A phenylalanine sits on a helix of Ribonuclease 3, its aromatic ring flanked by acidic and basic neighbors. This surface is the target for a helical minibinder of 76 residues.

Target sequence: MPHINSHTEQYISKLQDTLNYKFKNIDTLKEALTHSSYANESKNKKIKYNERLEFLGDSVLSLVISEYIFLKYKHLPEGELTKVRANVVCEASLAAQGRQIDIGQYLFLGRGEEFTGGRHRESILADAFEAVIGAIYIDGGIEKAKAFILSHFLESIDLATKGTLFRDYKTHLQELLQSKTSQKISYNVVKEHGPDHNKSFDVEVLIGDKVIGRGSGKSKKEAEQRAAEEAIKRG

Starting binder: MSEADRRLEAEAIRLGKVAKAQGTMSLEVVRLKFDLAVLLEELDQAETEEDKRRYARQIRETIAALRRVLRRDAAQ

In silico complex, binder last:
């Protein structure tokens, strides 16, 4: 299976092109792509997995984003800067970045984790993306890591400062759940109330038969977006 | 890496996860996490026992500081 067990020179070269960074020590990149489930199932107990690089990458990411927004948005108080950073570096945002570079196809996963859909799991994609940041930092230093981070997060930062990072919550929810299940996401209007010119709508969002969020609004579309937002926040 | 060094690393990773789970890290927490990550790398690369002891001490101090700030922030 090419995407499961293929770590050919072509796949590694393709990922480096996508990252716009060429590793001096490719083993550091391979470590970043190795989930603990792969190492735990291996007979070779010396296989390094990405938890240390994730820790480092999370720290580097937070510092770089903090510095950037502090210098760029001088009029925002500390509390607002903290909220912007939290939204930009949250699990959902990191996983979205991981999906944009198709990081999942390069992961080393154990057979059990693969079977349960781990290659598409939000937490695994987010952790791997942070580990790649850590790997670039170790291999290339802070300036290379900063360039990588900013090339991927400038739009997210701008949207977060405007309160619009997750404005299309229906689309975001669809993207999040495509990696976890083949079941359909659906929206049901469960209640309409008020006079014809001032209606309110109560909407549920479901995965299969399970309600995963609720929202209300003055239009069906507004209520659907609020239901999707709640579903995303519940995780 | 010694057993004591492995325990320090495990605690640092645990605290990093606690800080991340709080969701709204203060700038003090961000800086302390970064300092801790750098110190762990220095410990891993250290070649002399003197350097290893120095980095381990700095890591313990940074862990203590991070715990204190996380407790303070959680109480607010």
């Amino acid at each position: 299976m090419p995407h499961i067990n293929s770590h050919t020179e072509q796949y590694i070269s393709k990922l480096q092109d996508t990252l716009n960074y060429k590793f001096k020590n490719i083993d550091t990149l391979k470590e970043a792509l190795t989930h603990s489930s792969y190492a735990n199932e291996s007979k070779n107990k010396k296989i390094k997995y990405n938890e240390r690089l994730e820790f480092l990458g999370d720290s580097v990411l937070s510092l770089v984003i903090s510095e950037y927004i502090f210098l760029k948005y001088k009029h925002l108080p500390e509390g607002e800067l903290t909220k912007v950073r939290a939204n930009v570096v949250c699990e959902a945002s990191l996983a979205a970045q991981g999906r944009q570079i198709d990081i999942g196809q390069y992961l080393f996963l154990g057979r059990g984790e693969e079977f349960t859909g781990g290659r598409h799991r939000e937490s695994i994609l987010a952790d791997a993306f942070e580990a790649v940041i850590g790997a670039i930092y170790i291999d290339g230093g802070i300036e290379k890591a900063k360039a990588f981070i900013l090339s991927h997060f400038l739009e997210s930062i701008d949207l977060a400062t405007k309160g619009t990072l997750f404005r299309d919550y229906k689309t975001h929810l669809q993207e999040l759940l495509q990696s976890k299940t083949s079941q359909k996401i659906s929206y049901n209007v469960v209640k309409e109330h008020g006079p014809d010119h001032n209606k309110s709508f109560d909407v549920e969002v479901l995965i299969g038969d399970k309600v995963i969020g609720r929202g209300s609004g003055k239009s069906k579309k507004e209520a659907e977006q609020r239901a999707a937002e709640e579903a995303i926040k519940r995780g | 890496m010694s057993e004591a060094d492995r325990r320090l690393e495990a605690e640092a990773i645990r605290l990093g996860k606690v800080a991340k789970a709080q969701g709204t890290m203060s700038l003090e927490v961000v800086r302390l996490k970064f300092d801790l990550a750098v110190l762990l790398e220095e410990l891993d690369q250290a070649e002399t026992e003197e350097d290893k002891r120095r980095y381990a001490r700095q890591i313990r101090e940074t862990i203590a500081a991070l715990r204190r700030v996380l407790r303070r922030d959680a109480a607010q």

All structures and changes in binding here come from computation, not experiment. Each mutant is built on the running best and compared with it.

## Mutant 1

Q: True or false: swapping lysine 33 to methionine would favor binding.

A: False; predicted binding falls sharply. On the binder's second helix, Lys33 forms a salt bridge with target Asp58 and a backbone hydrogen bond with Ser59. Methionine yields no reliable pose, suggesting that the charge matters.

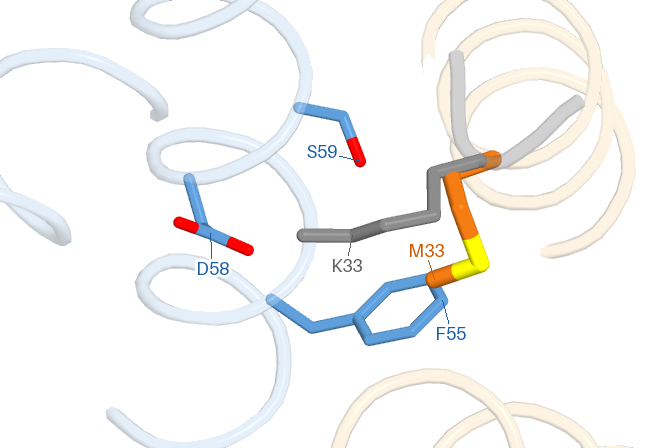
Lysine 33 to methionine, with the old side chain gray, the new one orange, and target Phe55, Asp58 and Ser59 blue. Only one of the repeated predictions is pictured each time, with dashes for its possible hydrogen bonds; the text goes by what most predictions agree on, which may be fewer bonds.

## Mutant 2

Q: If the binder carried glycine 16 to valine, would binding strengthen?

A: No, it is predicted to weaken. Gly16, on the first helix, just grazes target Phe55. Valine leaves the docking uncertain, perhaps for lack of room.

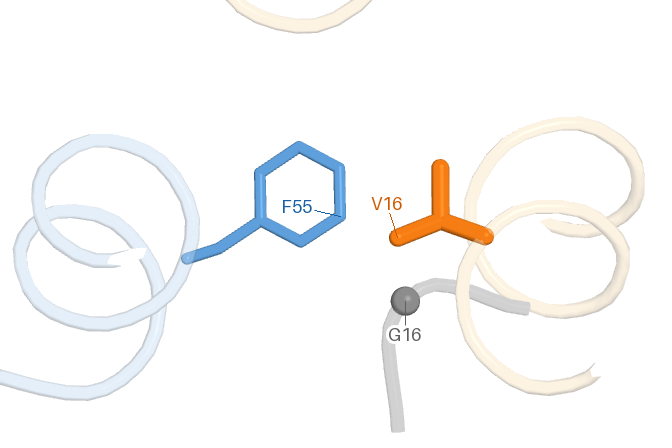
Glycine 16 to valine, beside target Phe55.

## Mutant 3

Q: Assume a swap of methionine 25 to lysine. Is binding predicted to drop?

A: Yes, a drop is predicted. Met25, in the binder's loop, makes a backbone hydrogen bond to target Arg85. The lysine mutant cannot be placed reliably, so the cause is unclear.

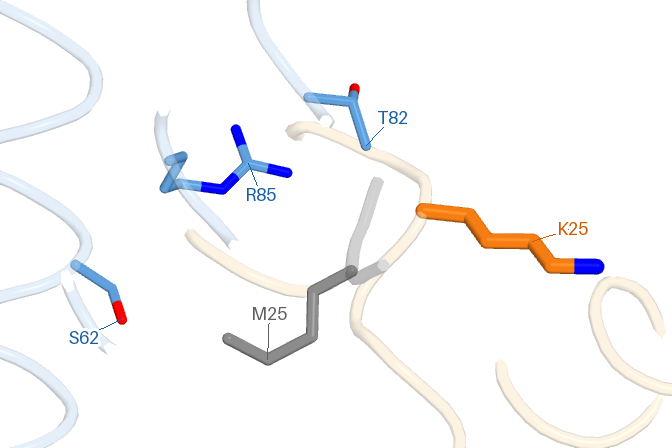
Methionine 25 to lysine, near target Ser62, Thr82 and Arg85.

## Mutant 4

Q: True or false: phenylalanine 34 to serine would favor binding.

A: False; it is predicted to disfavor binding strongly. From the second helix, Phe34 rests against target Ser59, Val60 and Leu63. Serine gives no dependable pose and probably leaves this largely nonpolar patch uncovered.

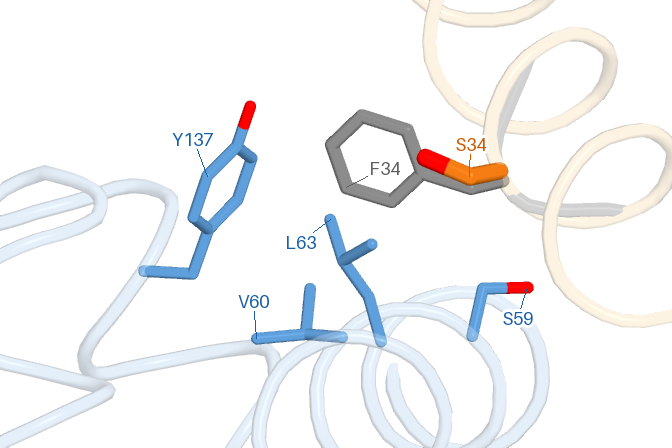
Phenylalanine 34 to serine, with target Ser59, Val60, Leu63 and Tyr137.

## Mutant 5

Q: With lysine 20 to arginine and glutamate 41 to alanine, would binding get stronger?

A: No, modelled binding weakens. Lys20, on the first helix, pairs with target Glu54 and Glu130, while Glu41, on the second, touches target Ile138. The pose becomes uncertain, and neither swap can be blamed alone.

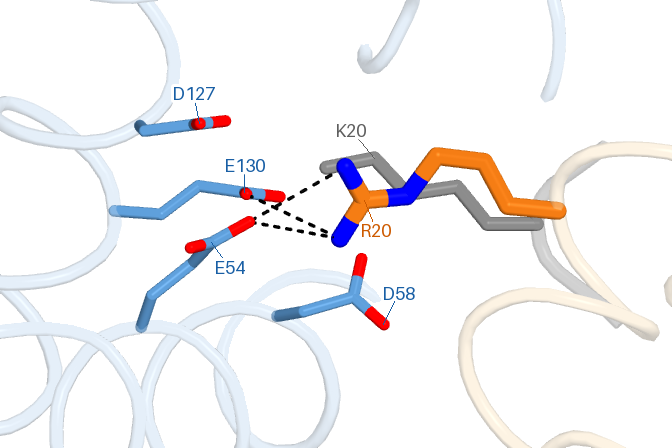
Lysine 20 to arginine, among target Glu54, Asp58, Asp127 and Glu130.

## Mutant 6

Q: Suppose glutamate 9 goes to tyrosine and leucine 27 to alanine. Is binding expected to drop?

A: Yes, it is expected to drop. Glu9, on the first helix, forms a salt bridge with target Arg52, and Leu27, on the second, meets target Glu78. No trustworthy pose emerges, and either swap could be responsible.

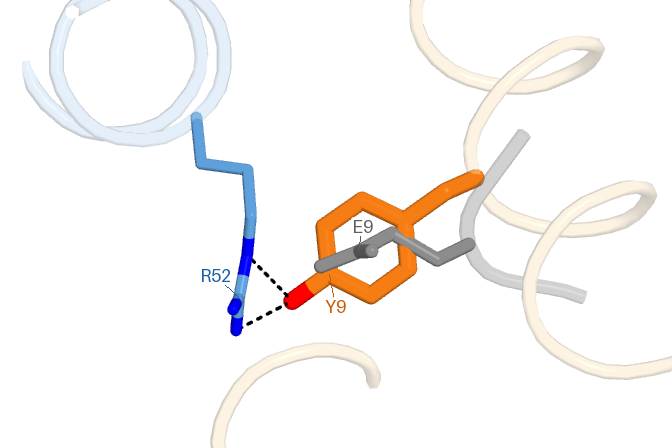
Glutamate 9 to tyrosine, beside target Arg52.

## Mutant 7

Q: True or false: alanine 12 to glutamine would favor binding.

A: False; computed binding is far worse. Ala12, on the first helix, lightly brushes target Phe55. Glutamine leaves the binder without a clear placement, possibly by crowding that ring.

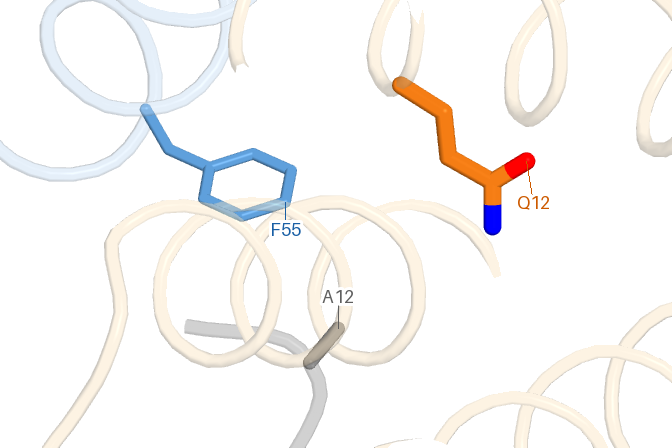
Alanine 12 to glutamine, laid onto the earlier design's pose beside target Phe55.

## Mutant 8

Q: If the binder carried leucine 27 to methionine and leucine 40 to valine, would binding strengthen?

A: Yes, predicted binding gets much stronger, and this becomes the running best. On the second helix, Met27 lies against target Ser66 where leucine met Glu78, and Val40 keeps the contact with target Phe55.

Elsewhere, binder Val38 reaches target Tyr137, binder Asp44 pairs with target Lys48, and binder Lys20 trades target Glu54 for Asp58 as a salt bridge partner. Binder Glu9 loses its hold on target Arg52. The binder may settle better overall, but neither swap earns the credit alone.

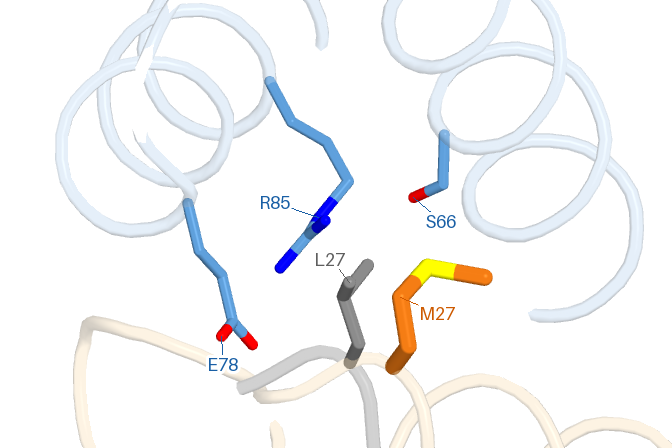
Leucine 27 to methionine, with target Ser66, Glu78 and Arg85.

## Mutant 9

Q: Assume threonine 24 to glutamate is introduced. Is binding predicted to drop?

A: No, it is predicted to stay level, and the swap is not kept. This loop position still touches target Thr82 and adds Lys83. Binder Val30 gains target Arg85 while binder Asp44 loses its bridge to target Lys48, so the changes may cancel.

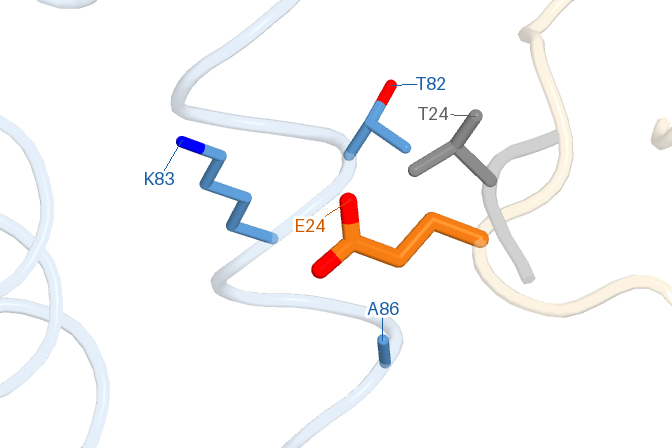
Threonine 24 to glutamate, near target Thr82, Lys83 and Ala86.

## Mutant 10

Q: True or false: valine 40 to isoleucine would favor binding.

A: False; modelled binding declines. Both side chains contact target Phe55, but binder Phe34 and Val38 lose target Tyr137, and binder Asp44 loses target Lys48. Although binder Glu9 regains its bridge to target Arg52, the extra bulk may shift the second helix unfavorably.

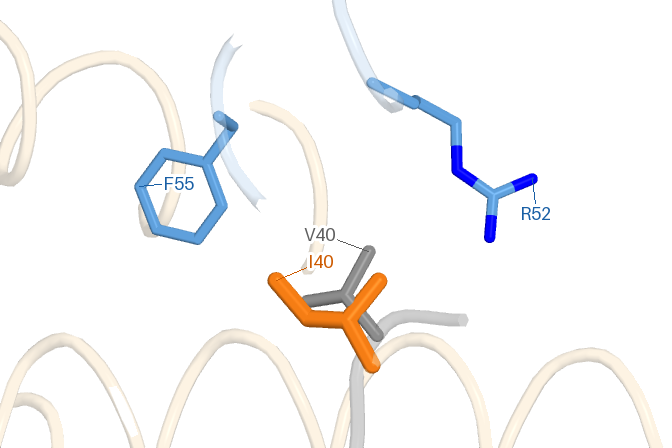
Valine 40 to isoleucine, beside target Arg52 and Phe55.

## Mutant 11

Q: With aspartate 44 to alanine, would binding get stronger?

A: Yes, it is predicted to strengthen, and the swap joins the running best. Asp44, on the second helix, forms salt bridges with target Lys48 and Arg52. Alanine gives up both but still nestles against Arg52, which binder Val40 now also touches. The bridges may not repay the cost of stripping water from aspartate.

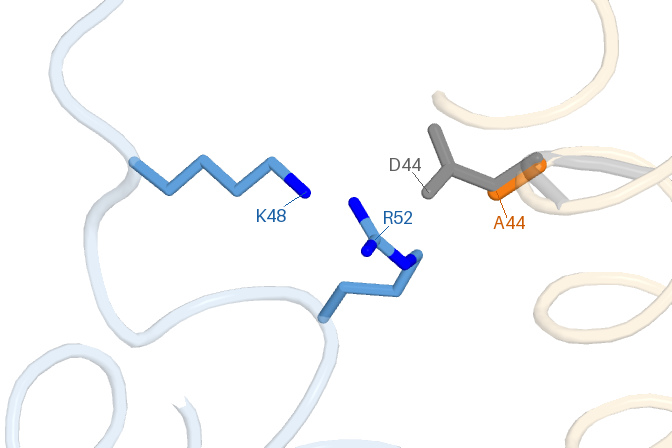
Aspartate 44 to alanine, with target Lys48 and Arg52.

## Mutant 12

Q: Suppose phenylalanine 34 goes to histidine. Is binding predicted to drop?

A: Yes, a steep drop is predicted. Binder Phe34 now covers target Ser59, Val60, Leu63 and Tyr137. Histidine produces no convincing pose, suggesting that a smaller, more polar ring cannot fill this role.

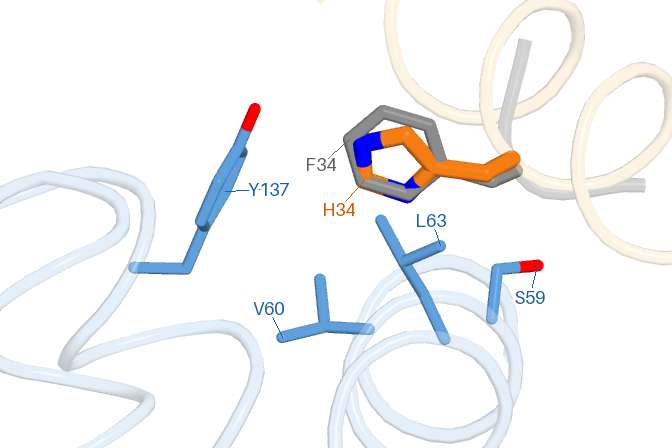
Phenylalanine 34 to histidine, with target Ser59, Val60, Leu63 and Tyr137.

## Mutant 13

Q: True or false: on the present running best, methionine 25 to lysine would favor binding.

A: False; predicted binding weakens again. Lysine only skims target Glu78 and Thr82, and the backbone hydrogen bond to target Arg85 passes to binder Thr24. A positive charge may sit poorly near that arginine.

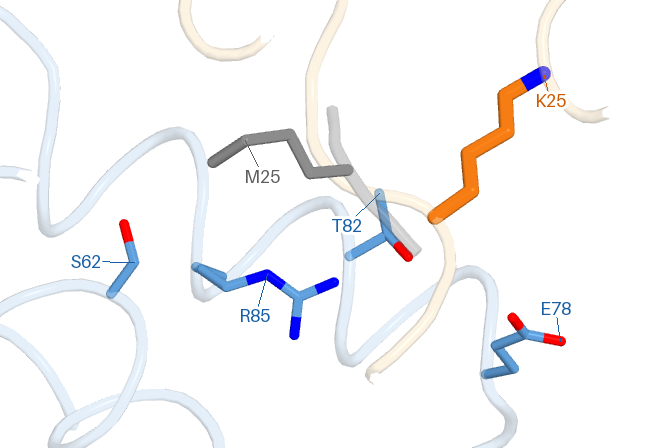
Methionine 25 to lysine, near target Ser62, Glu78, Thr82 and Arg85.

## Mutant 14

Q: If the binder carried glutamate 9 to isoleucine, would binding strengthen?

A: Yes, computed binding improves, and the running best takes the swap. Both residues lean on target Arg52, and binder Val40 picks up contact with target Phe55. Glutamate has no salt bridge here, so isoleucine may better suit the arginine's hydrocarbon stem.

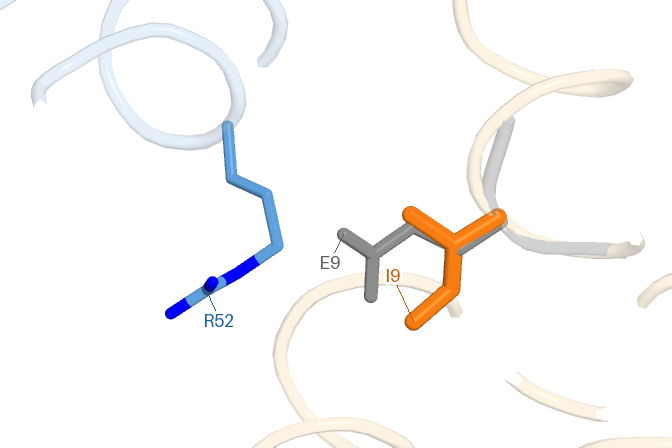
Glutamate 9 to isoleucine, beside target Arg52.

## Mutant 15

Q: Assume glycine 16 to glutamate and alanine 37 to valine. Is binding expected to drop?

A: Yes, it is expected to fall greatly. Binder Gly16 lies at the edge of target Phe55, and Ala37, on the second helix, fits against target Phe55 and Leu56. The docking becomes unreliable; either larger side chain could crowd the ring.

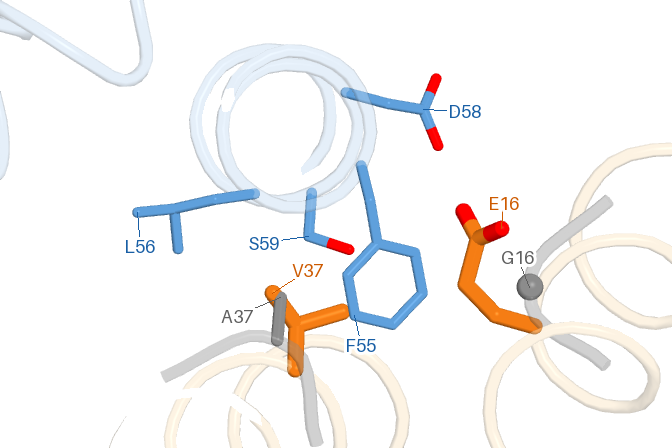
Glycine 16 to glutamate and alanine 37 to valine, with target Phe55, Leu56, Asp58 and Ser59.

## Mutant 16

Q: True or false: arginine 31 to phenylalanine with alanine 44 to threonine would favor binding.

A: False; the pair is predicted to weaken it. On the second helix, Phe31 presses on target Leu63, which arginine hardly reached, and Thr44 keeps the contact with target Arg52. Binder Glu41 gains target Leu56, but binder Lys20 loses its bridge to target Asp58. That loss may matter, though it cannot be pinned on either swap.

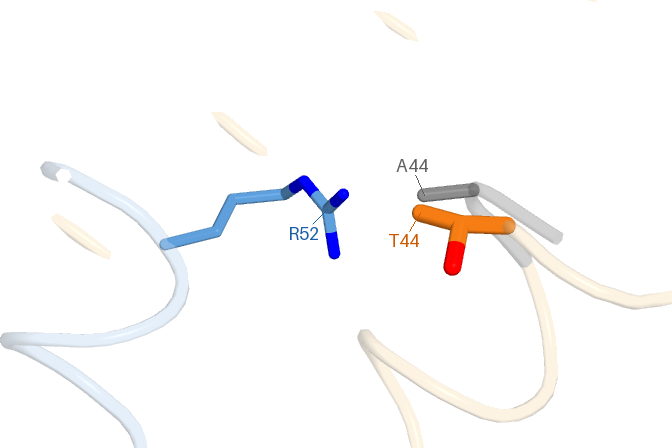
Alanine 44 to threonine, beside target Arg52.

## What the target wants

The overall best is mutant 14, predicted to bind far better than the start. It carries glutamate 9 to isoleucine, leucine 27 to methionine, leucine 40 to valine and aspartate 44 to alanine.

Final binder: MSEADRRLIAEAIRLGKVAKAQGTMSMEVVRLKFDLAVLVEELAQAETEEDKRRYARQIRETIAALRRVLRRDAAQ

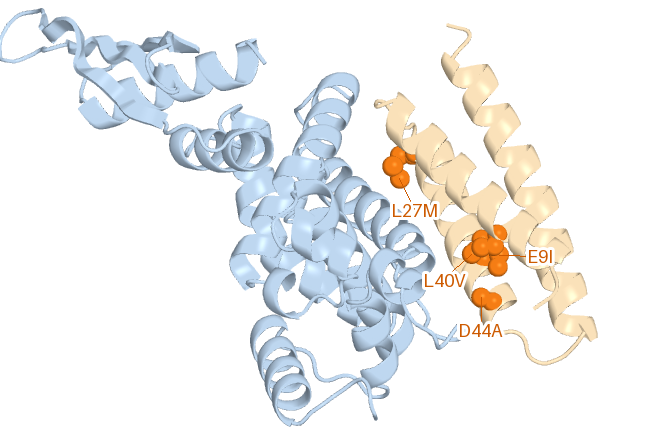
The final complex, with the target pale blue, the binder pale orange and side chains that differ from the start as orange spheres.

The predictions favor a binder with a large nonpolar ring at 34, against target Val60, Leu63 and Tyr137, and a lysine at 33, paired with target Asp58. Binder Lys17 and Lys20 meet acidic residues too, though neither is tested alone. Around target Phe55, the favored binder residues are compact: Ala12, Gly16, Val40 and, less certainly, Ala37. Beside target Arg52, nonpolar Ile9 and Ala44 are preferred over acids. Methionine is favored at binder position 25 and, in combination with Val40, at 27.

The predictions argue against added bulk around target Phe55 and, on the binder, against polar residues at 34, loss of the charge at 33 and lysine at 25.